# A nanobody against Cx9C motif-containing protein 4

The nanobody covers one face of a helix on the fungal mitochondrial Cx9C motif-containing protein 4, the turn after it, and an adjoining patch where another helix meets an extended loop.

Target sequence: MGLQDDLRTNPPCHPRACAIQDCLTKNNYNEAKCDKLIDALYECCQAFYEKNGEQAKTVSCPKPDLLRLKIKQRKEGQ

Starting nanobody: EVQLLESGGGEVQPGGSLRLSCAASGFTVKYLVLSWYRQAPGKQREWVSTIFLFDNTQYAESVKGRFTISRDNAKNTLYLQMSSLRAEDTAVYYCAKIKGGNWVPTVDSAQYWGQGTLVTVKP

The predicted pose of the binder on its target:
Amino acid sequence: MGLQDDLRTNPPCHPRACAIQDCLTKNNYNEAKCDKLIDALYECCQAFYEKNGEQAKTVSCPKPDLLRLKIKQRKEGQ
Amino acid sequence: EVQLLESGGGEVQPGGSLRLSCAASGFTVKYLVLSWYRQAPGKQREWVSTIFLFDNTQYAESVKGRFTISRDNAKNTLYLQMSSLRAEDTAVYYCAKIKGGNWVPTVDSAQYWGQGTLVTVKP
């Protein structure tokens, strides 16, 4: 389903976090094979904070400062 | 193939501290939801703490401020730092891997369990 649906789950972004876990299980815990799903989670987390403010919380997402760092690191690793 | 191996239990004085470890094999602890539970003699197993993705944490009210859950992804190990220990903390402590779609802190949420490590707080 789309981003708006994933923002409305409890906890928010939960389906994208679960997708990472499913991907790791299916791929012998090879994180590199799950990179697109990790990026998809970060996209949901960005939207979550844009919509709800940076004081909002979900256990599916890094805190805003860490989220920014993780996204920066992934762009630089390209 | 999935294994969880707890260690670090022992006897401790009231007010003392212990650090429990849970070595994981057959899966990586990164991006997964992991928990500690405990079972006191004659009691049902109860939830203690959960660590989520990105080290978001939750604690049972009875341990808030005294226990800290953490993990080391490089060592593939989950930890529980216990401080200000009390007699009622005496229990066998278990680590658990939590089912991907079920992040509610109940015993039914656990997918795999370790064998447990005994913590005894002297009276």

Numbering is sequential along each chain and follows no antibody scheme. All structures and rankings here are computed predictions of the interface, and none has been tested by experiment.

At the start, the binder's CDR1 lies near target L24, Y29 and E31. CDR2 reaches from target A17 to L41, Y42 and the loop from V59 to P62, while W103 of CDR3 rests against target P11, H14, A17 and V59. Every mutation is in the binder. Each variant is built from and compared with the current lead, the best design so far.

## CDR1 and CDR2, from the turn to the extended loop

The first variant combines K30N and F52W. K30 forms a salt bridge with target E31, and F52 rests on target V59. The pair ranks lower than the start. N30 only grazes E31, while W52 keeps V59 and adds target H14. The lost charge pair or the bulkier ring could be responsible.

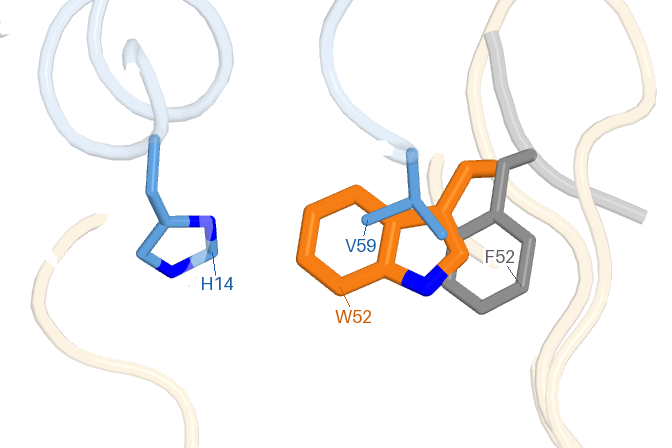
F52W beside target H14 and V59, with the old side chain gray, the new one orange and target residues blue. Each close-up shows one of several predicted models, with close polar atoms joined by dashes; the text follows the consensus of the predictions, so the two can differ.

F54I replaces a ring that lies against target L41, Y42, S60, C61 and P62. Predicted binding is far weaker, and the nanobody can no longer be placed reliably. A short, branched side chain probably cannot span helix and loop as phenylalanine does.

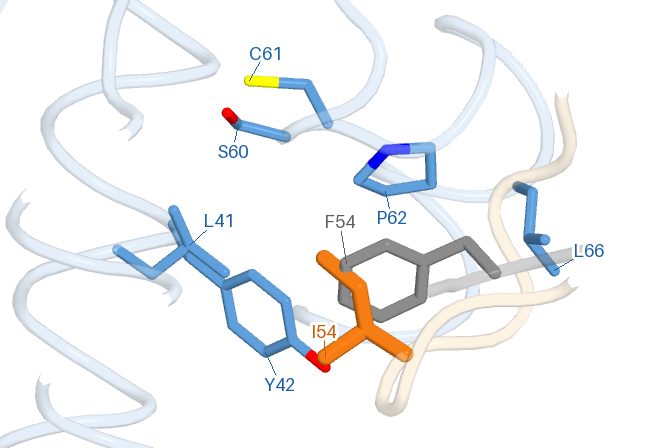
F54I with target L41, Y42, S60, C61, P62 and L66.

T28Y enlarges a threonine that touches target Y29. It is predicted to be deleterious. Y28 finds no partner beyond Y29, and although some contacts appear elsewhere, binder Y31 loses target I20 and binder F54 loses target Y42. The larger ring may shift how the binder sits.

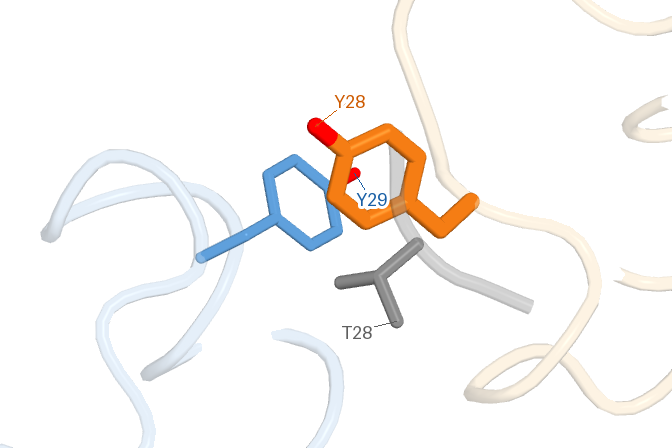
T28Y next to target Y29.

G26L, Y31R and N56S come together. G26 skims target Y29; Y31 contacts target I20, L24, E31 and I38 and hydrogen-bonds to E31; N56 rests on target V59 and bonds to the backbone of V59 and C61. The variant ranks lower. L26 has no stable partner, R31 forms a salt bridge with E31 but gives up I20 and I38, and S56 loses the bond to V59. The new charge pair apparently does not cover the combined losses.

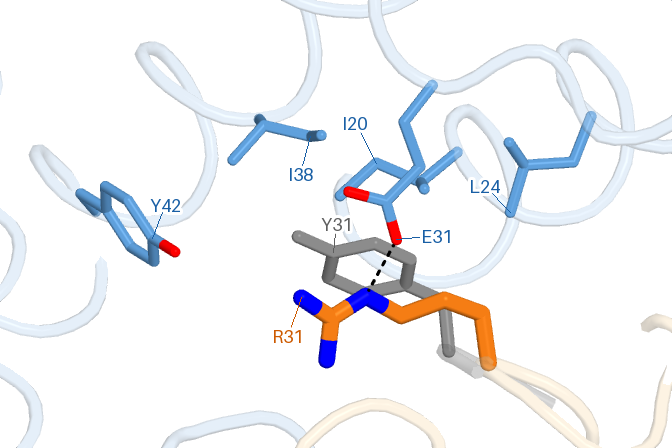
Y31R among target I20, L24, E31, I38 and Y42.

F52I puts an aliphatic side chain in place of the ring on target V59. It ranks far lower, with no dependable binding pose. Hydrophobicity alone seems insufficient here, and the flat ring may also help shape CDR2.

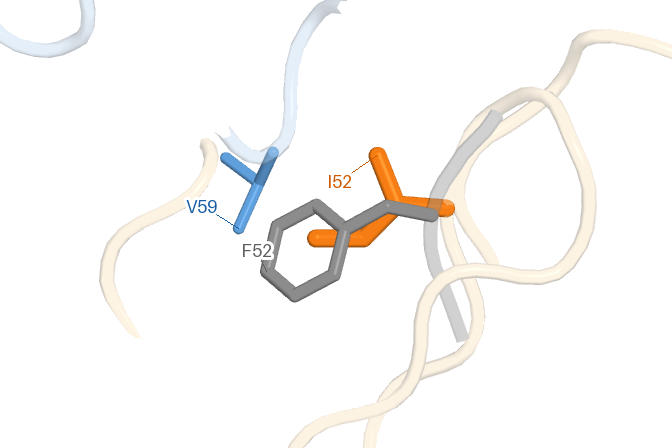
F52I beside target V59.

## The helix face around target Q21

G100L adds a side chain in CDR3, where glycine only brushes target H14, C18 and Q21. Predicted binding is stronger, and this becomes the current lead. L100 lies against C18, Q21 and D22, and binder N56 gains a hydrogen bond to target K63. Leucine probably covers helix surface that glycine leaves bare, and may also stiffen the loop.

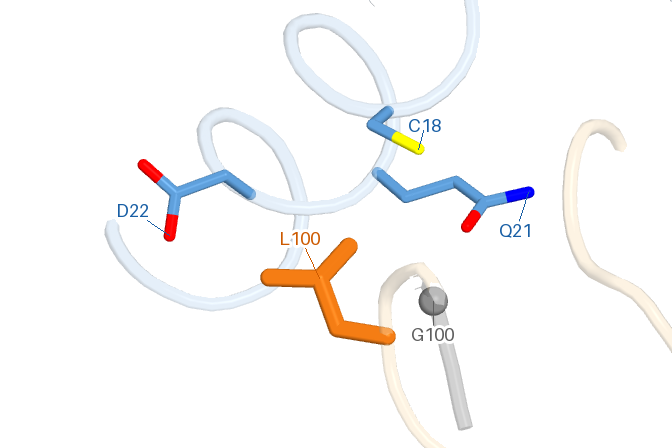
G100L with target C18, Q21 and D22.

Y31V shortens the tyrosine that contacts target I20, L24, E31 and I38. This variant ranks below the current lead. V31 retains a backbone hydrogen bond to target Q21 and touches L24 and Y29, but loses I20, I38 and E31. Valine is probably too short for this patch.

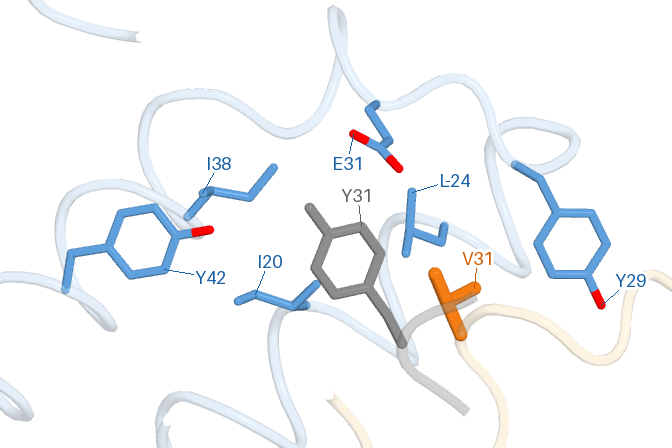
Y31V with target I20, L24, Y29, E31, I38 and Y42.

L32Q and G101A alter a leucine resting on target Q21 and a glycine at the fringe of target H14, C18 and Q21. Together they are predicted to be beneficial, and both carry forward. Neither new residue makes much contact. Instead, binder L53 reaches target I20, L100 reaches target H14, and the backbone of binder I98 bonds to Q21, while some other contacts lapse. The gain may come from a reseating of the loops and cannot be assigned to either mutation.

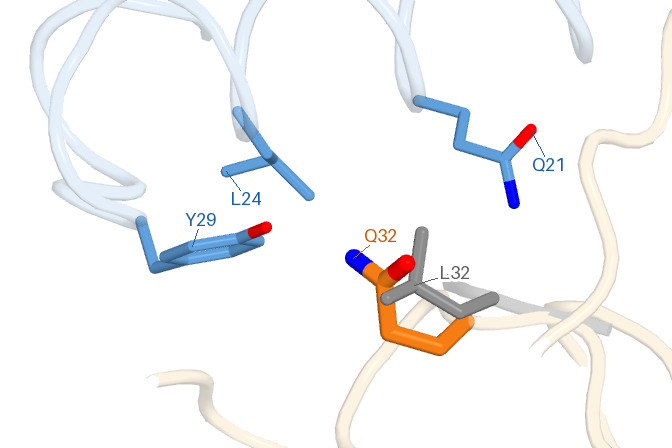
L32Q near target Q21, L24 and Y29.

## CDR2 against target Y42 and the extended loop

F52P and F54W change both CDR2 rings, the first on target V59 and the second on target L41, Y42, C61 and P62. Predicted binding is much weaker, and no reliable pose emerges. Proline may distort the loop, tryptophan may be too large, or both.

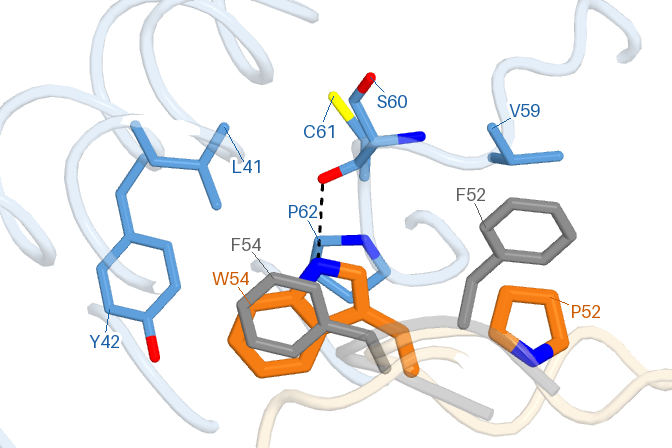
F54W and F52P with target L41, Y42, V59, S60, C61 and P62.

F52Y adds a hydroxyl to the ring on target V59. The mutation is predicted to be strongly deleterious. Y52 still touches V59, but binder N56 loses its bond to that residue's backbone, and contacts along the helix rearrange. The hydroxyl may be poorly accommodated, though the contacts do not explain so large a drop.

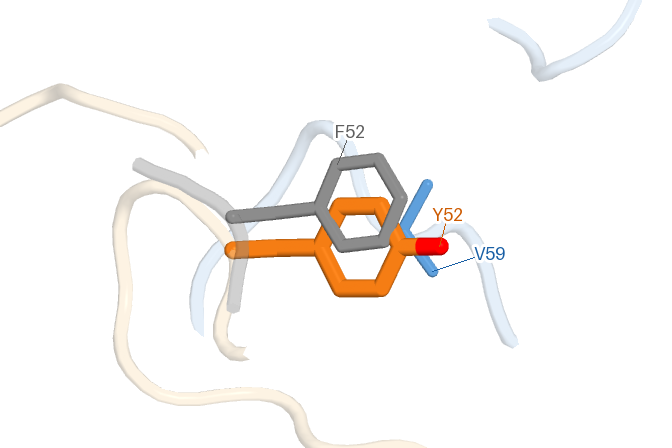
F52Y beside target V59.

T28I, F54Y and A101V span all the CDRs. T28 touches target Y29, F54 lies on target L41, Y42, C61 and P62, and A101 grazes target H14 and C18. The combination ranks lower. I28 keeps Y29, Y54 keeps its partners and adds a hydrogen bond to Y42, and V101 meets C18, while binder L53 loses target I20. These mostly preserved contacts offer no clear explanation.

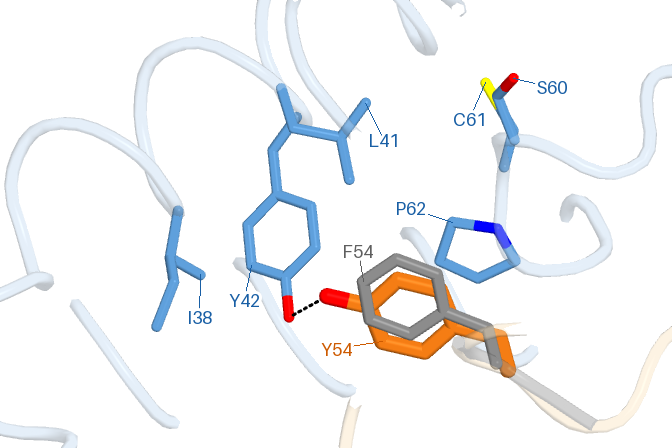
F54Y with target I38, L41, Y42, S60, C61 and P62.

F54N makes that same ring position small and polar, and is paired with K97N, at a lysine only marginally in contact with target T25 and Y29. The variant ranks far lower and has no trustworthy pose. Loss of the ring is a plausible cause, given F54I, but K97N may contribute.

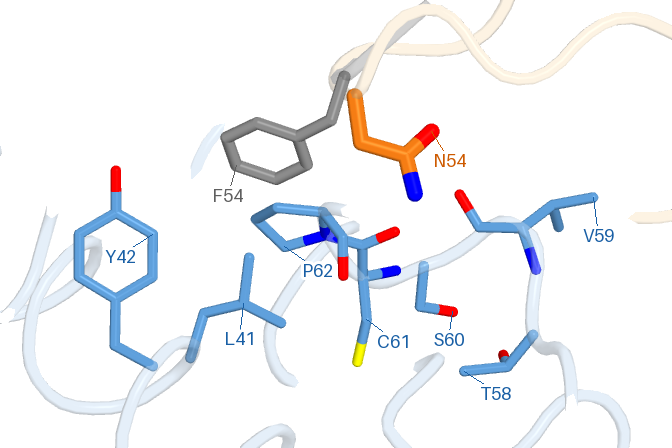
F54N, laid onto the earlier design's pose, with target L41, Y42, T58, V59, S60, C61 and P62.

F27V and F54V trim the ring on target Y29 and the ring on target L41, Y42, C61 and P62. Predicted binding is far weaker. V27 still touches Y29, and V54 keeps C61 and P62 but no longer reaches L41 or Y42. That fits a need to bridge helix and loop, although the mutations are not separated.

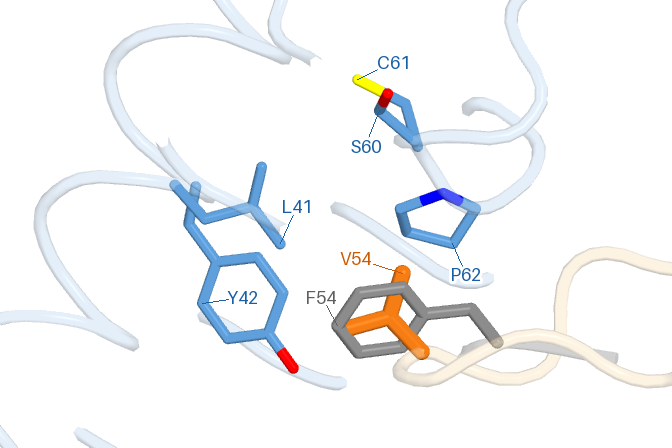
F54V with target L41, Y42, S60, C61 and P62.

V33N and N56E change a valine that brushes target Q21 and the asparagine bonded to the backbone of target V59 and C61. The pair is predicted to be highly deleterious. N33 stays peripheral, and E56 trades the backbone bonds for a salt bridge with target K57. A charged glutamate side chain cannot donate hydrogen bonds as an amide does, which may matter here; N33 could also disturb the binder's own packing.

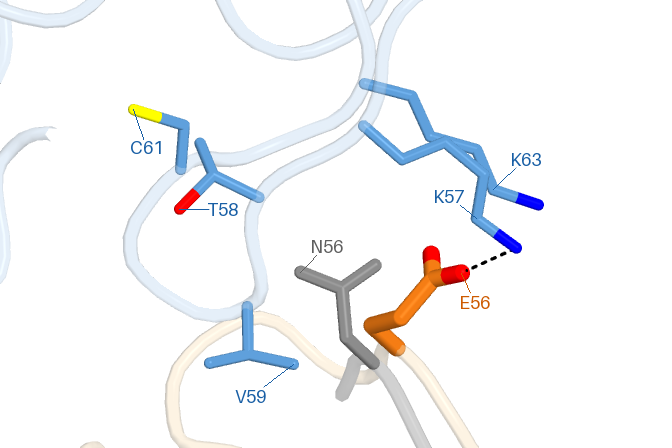
N56E with target K57, T58, V59, C61 and K63.

## The CDRs along the stretch from target H14 to E31

Q32A and L100G shrink a glutamine lightly touching target Q21, L24 and Y29, and a leucine that now covers target H14, A17 and C18 and bonds through its backbone to Q21. The variant ranks much lower. A32 only skims Q21, G100 offers just a backbone bond to H14, and binder Y31 loses target I38 and its bond to E31. This is consistent with the earlier gain from G100L alone.

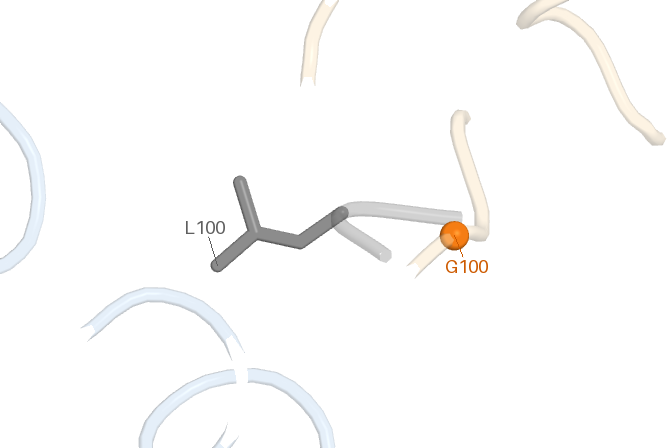
L100G, with the old binder laid onto the new pose and no target residue close enough to draw.

K30R, L53F and L100G alter the lysine paired with target E31, the leucine on target A17 and I20, and the leucine on target H14, A17 and C18. Predicted binding is much weaker. R30 keeps the salt bridge and F53 adds target Q21 and L41, but G100 hardly meets the helix. Removing L100 is the likeliest cost, though crowding by F53 cannot be excluded.

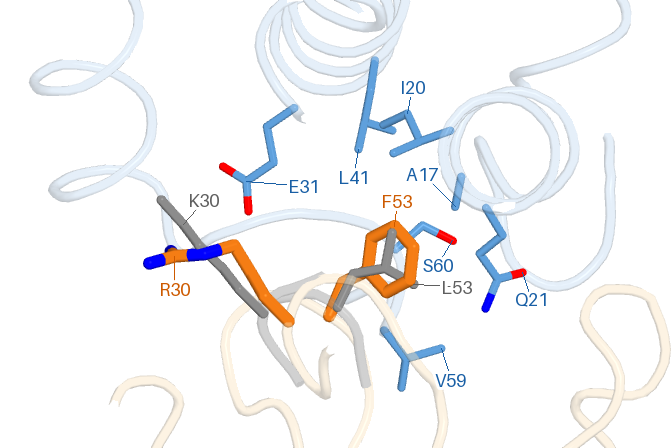
L53F and K30R with target A17, I20, Q21, E31, L41, V59 and S60.

Y31L, L53M and A101H are made together. Y31 contacts target L24, E31 and I38, with a hydrogen bond to E31; L53 sits on target A17 and I20; A101 grazes target H14 and C18. The variant ranks higher and becomes the current lead. L31 keeps L24 and E31 and bonds through its backbone to target Q21, which M53 also reaches. H101 lies on target C18 and D22, hydrogen-bonds to D22, and bonds through its backbone to H14. Fuller coverage of the helix probably outweighs the losses, including binder N56's hold on target V59.

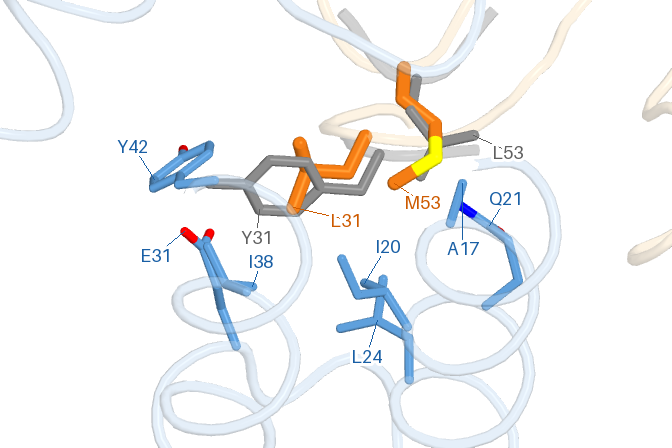
Y31L and L53M with target A17, I20, Q21, L24, E31, I38 and Y42.

L31Y, M53L and H101N revisit those positions, replacing the leucine on target L24 and E31, the methionine on target A17, I20 and Q21, and the histidine on target H14, C18 and D22. The set is predicted to be deleterious. Y31 regains target I20, I38 and the bond to E31, but L53 keeps only A17 and N101 only C18. This suggests that helix contacts from positions 53 and 101 are worth more than tyrosine's reach, without isolating either.

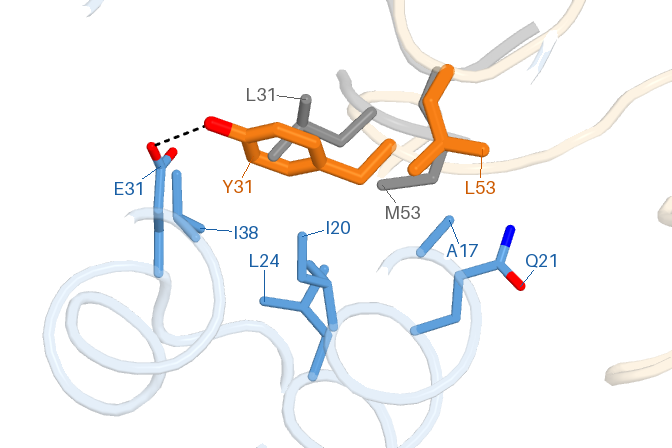
L31Y and M53L with target A17, I20, Q21, L24, E31 and I38.

## The whole interface

The best design carries Y31L, L32Q, L53M, G100L and G101H. It ranks far higher than the start, and its interface is predicted with confidence.

Final nanobody: EVQLLESGGGEVQPGGSLRLSCAASGFTVKLQVLSWYRQAPGKQREWVSTIFMFDNTQYAESVKGRFTISRDNAKNTLYLQMSSLRAEDTAVYYCAKIKLHNWVPTVDSAQYWGQGTLVTVKP

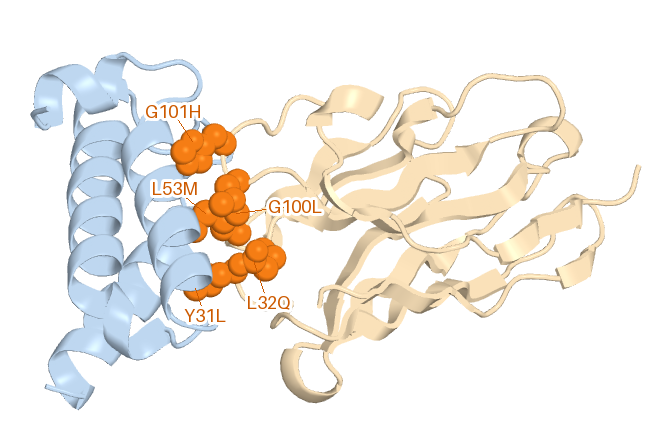
The final complex, with the target pale blue, the binder pale orange and side chains that differ from the start as orange spheres.

The predictions favor phenylalanine at both binder positions 52 and 54, one on target V59 and the other joining target L41 and Y42 to the extended loop. Isoleucine at either, or tyrosine at 52, is enough to weaken predicted binding greatly, and every combination that changes either ring also ranks lower. Beside them, the neutral amide of N56 appears suited to the target's exposed backbone.

Along the helix, the best-supported gain is leucine at binder position 100. A flexible hydrophobic M53 and an H101 able to bond to target D22 are favored as a group with L31, and W103 covers target H14, A17 and V59. In CDR1, the favored design has F27 on target Y29, K30 paired with target E31, a hydrophobic residue at 31 long enough to reach both L24 and E31, and Q32 bonded to target Q21.

The predictions argue against valine at 31, glycine at 100 and tyrosine at 28. Variants that exchange packing or backbone hydrogen bonds for a new salt bridge also rank lower. What they favor overall is an intact pair of CDR2 rings with closer coverage of the helix around target Q21.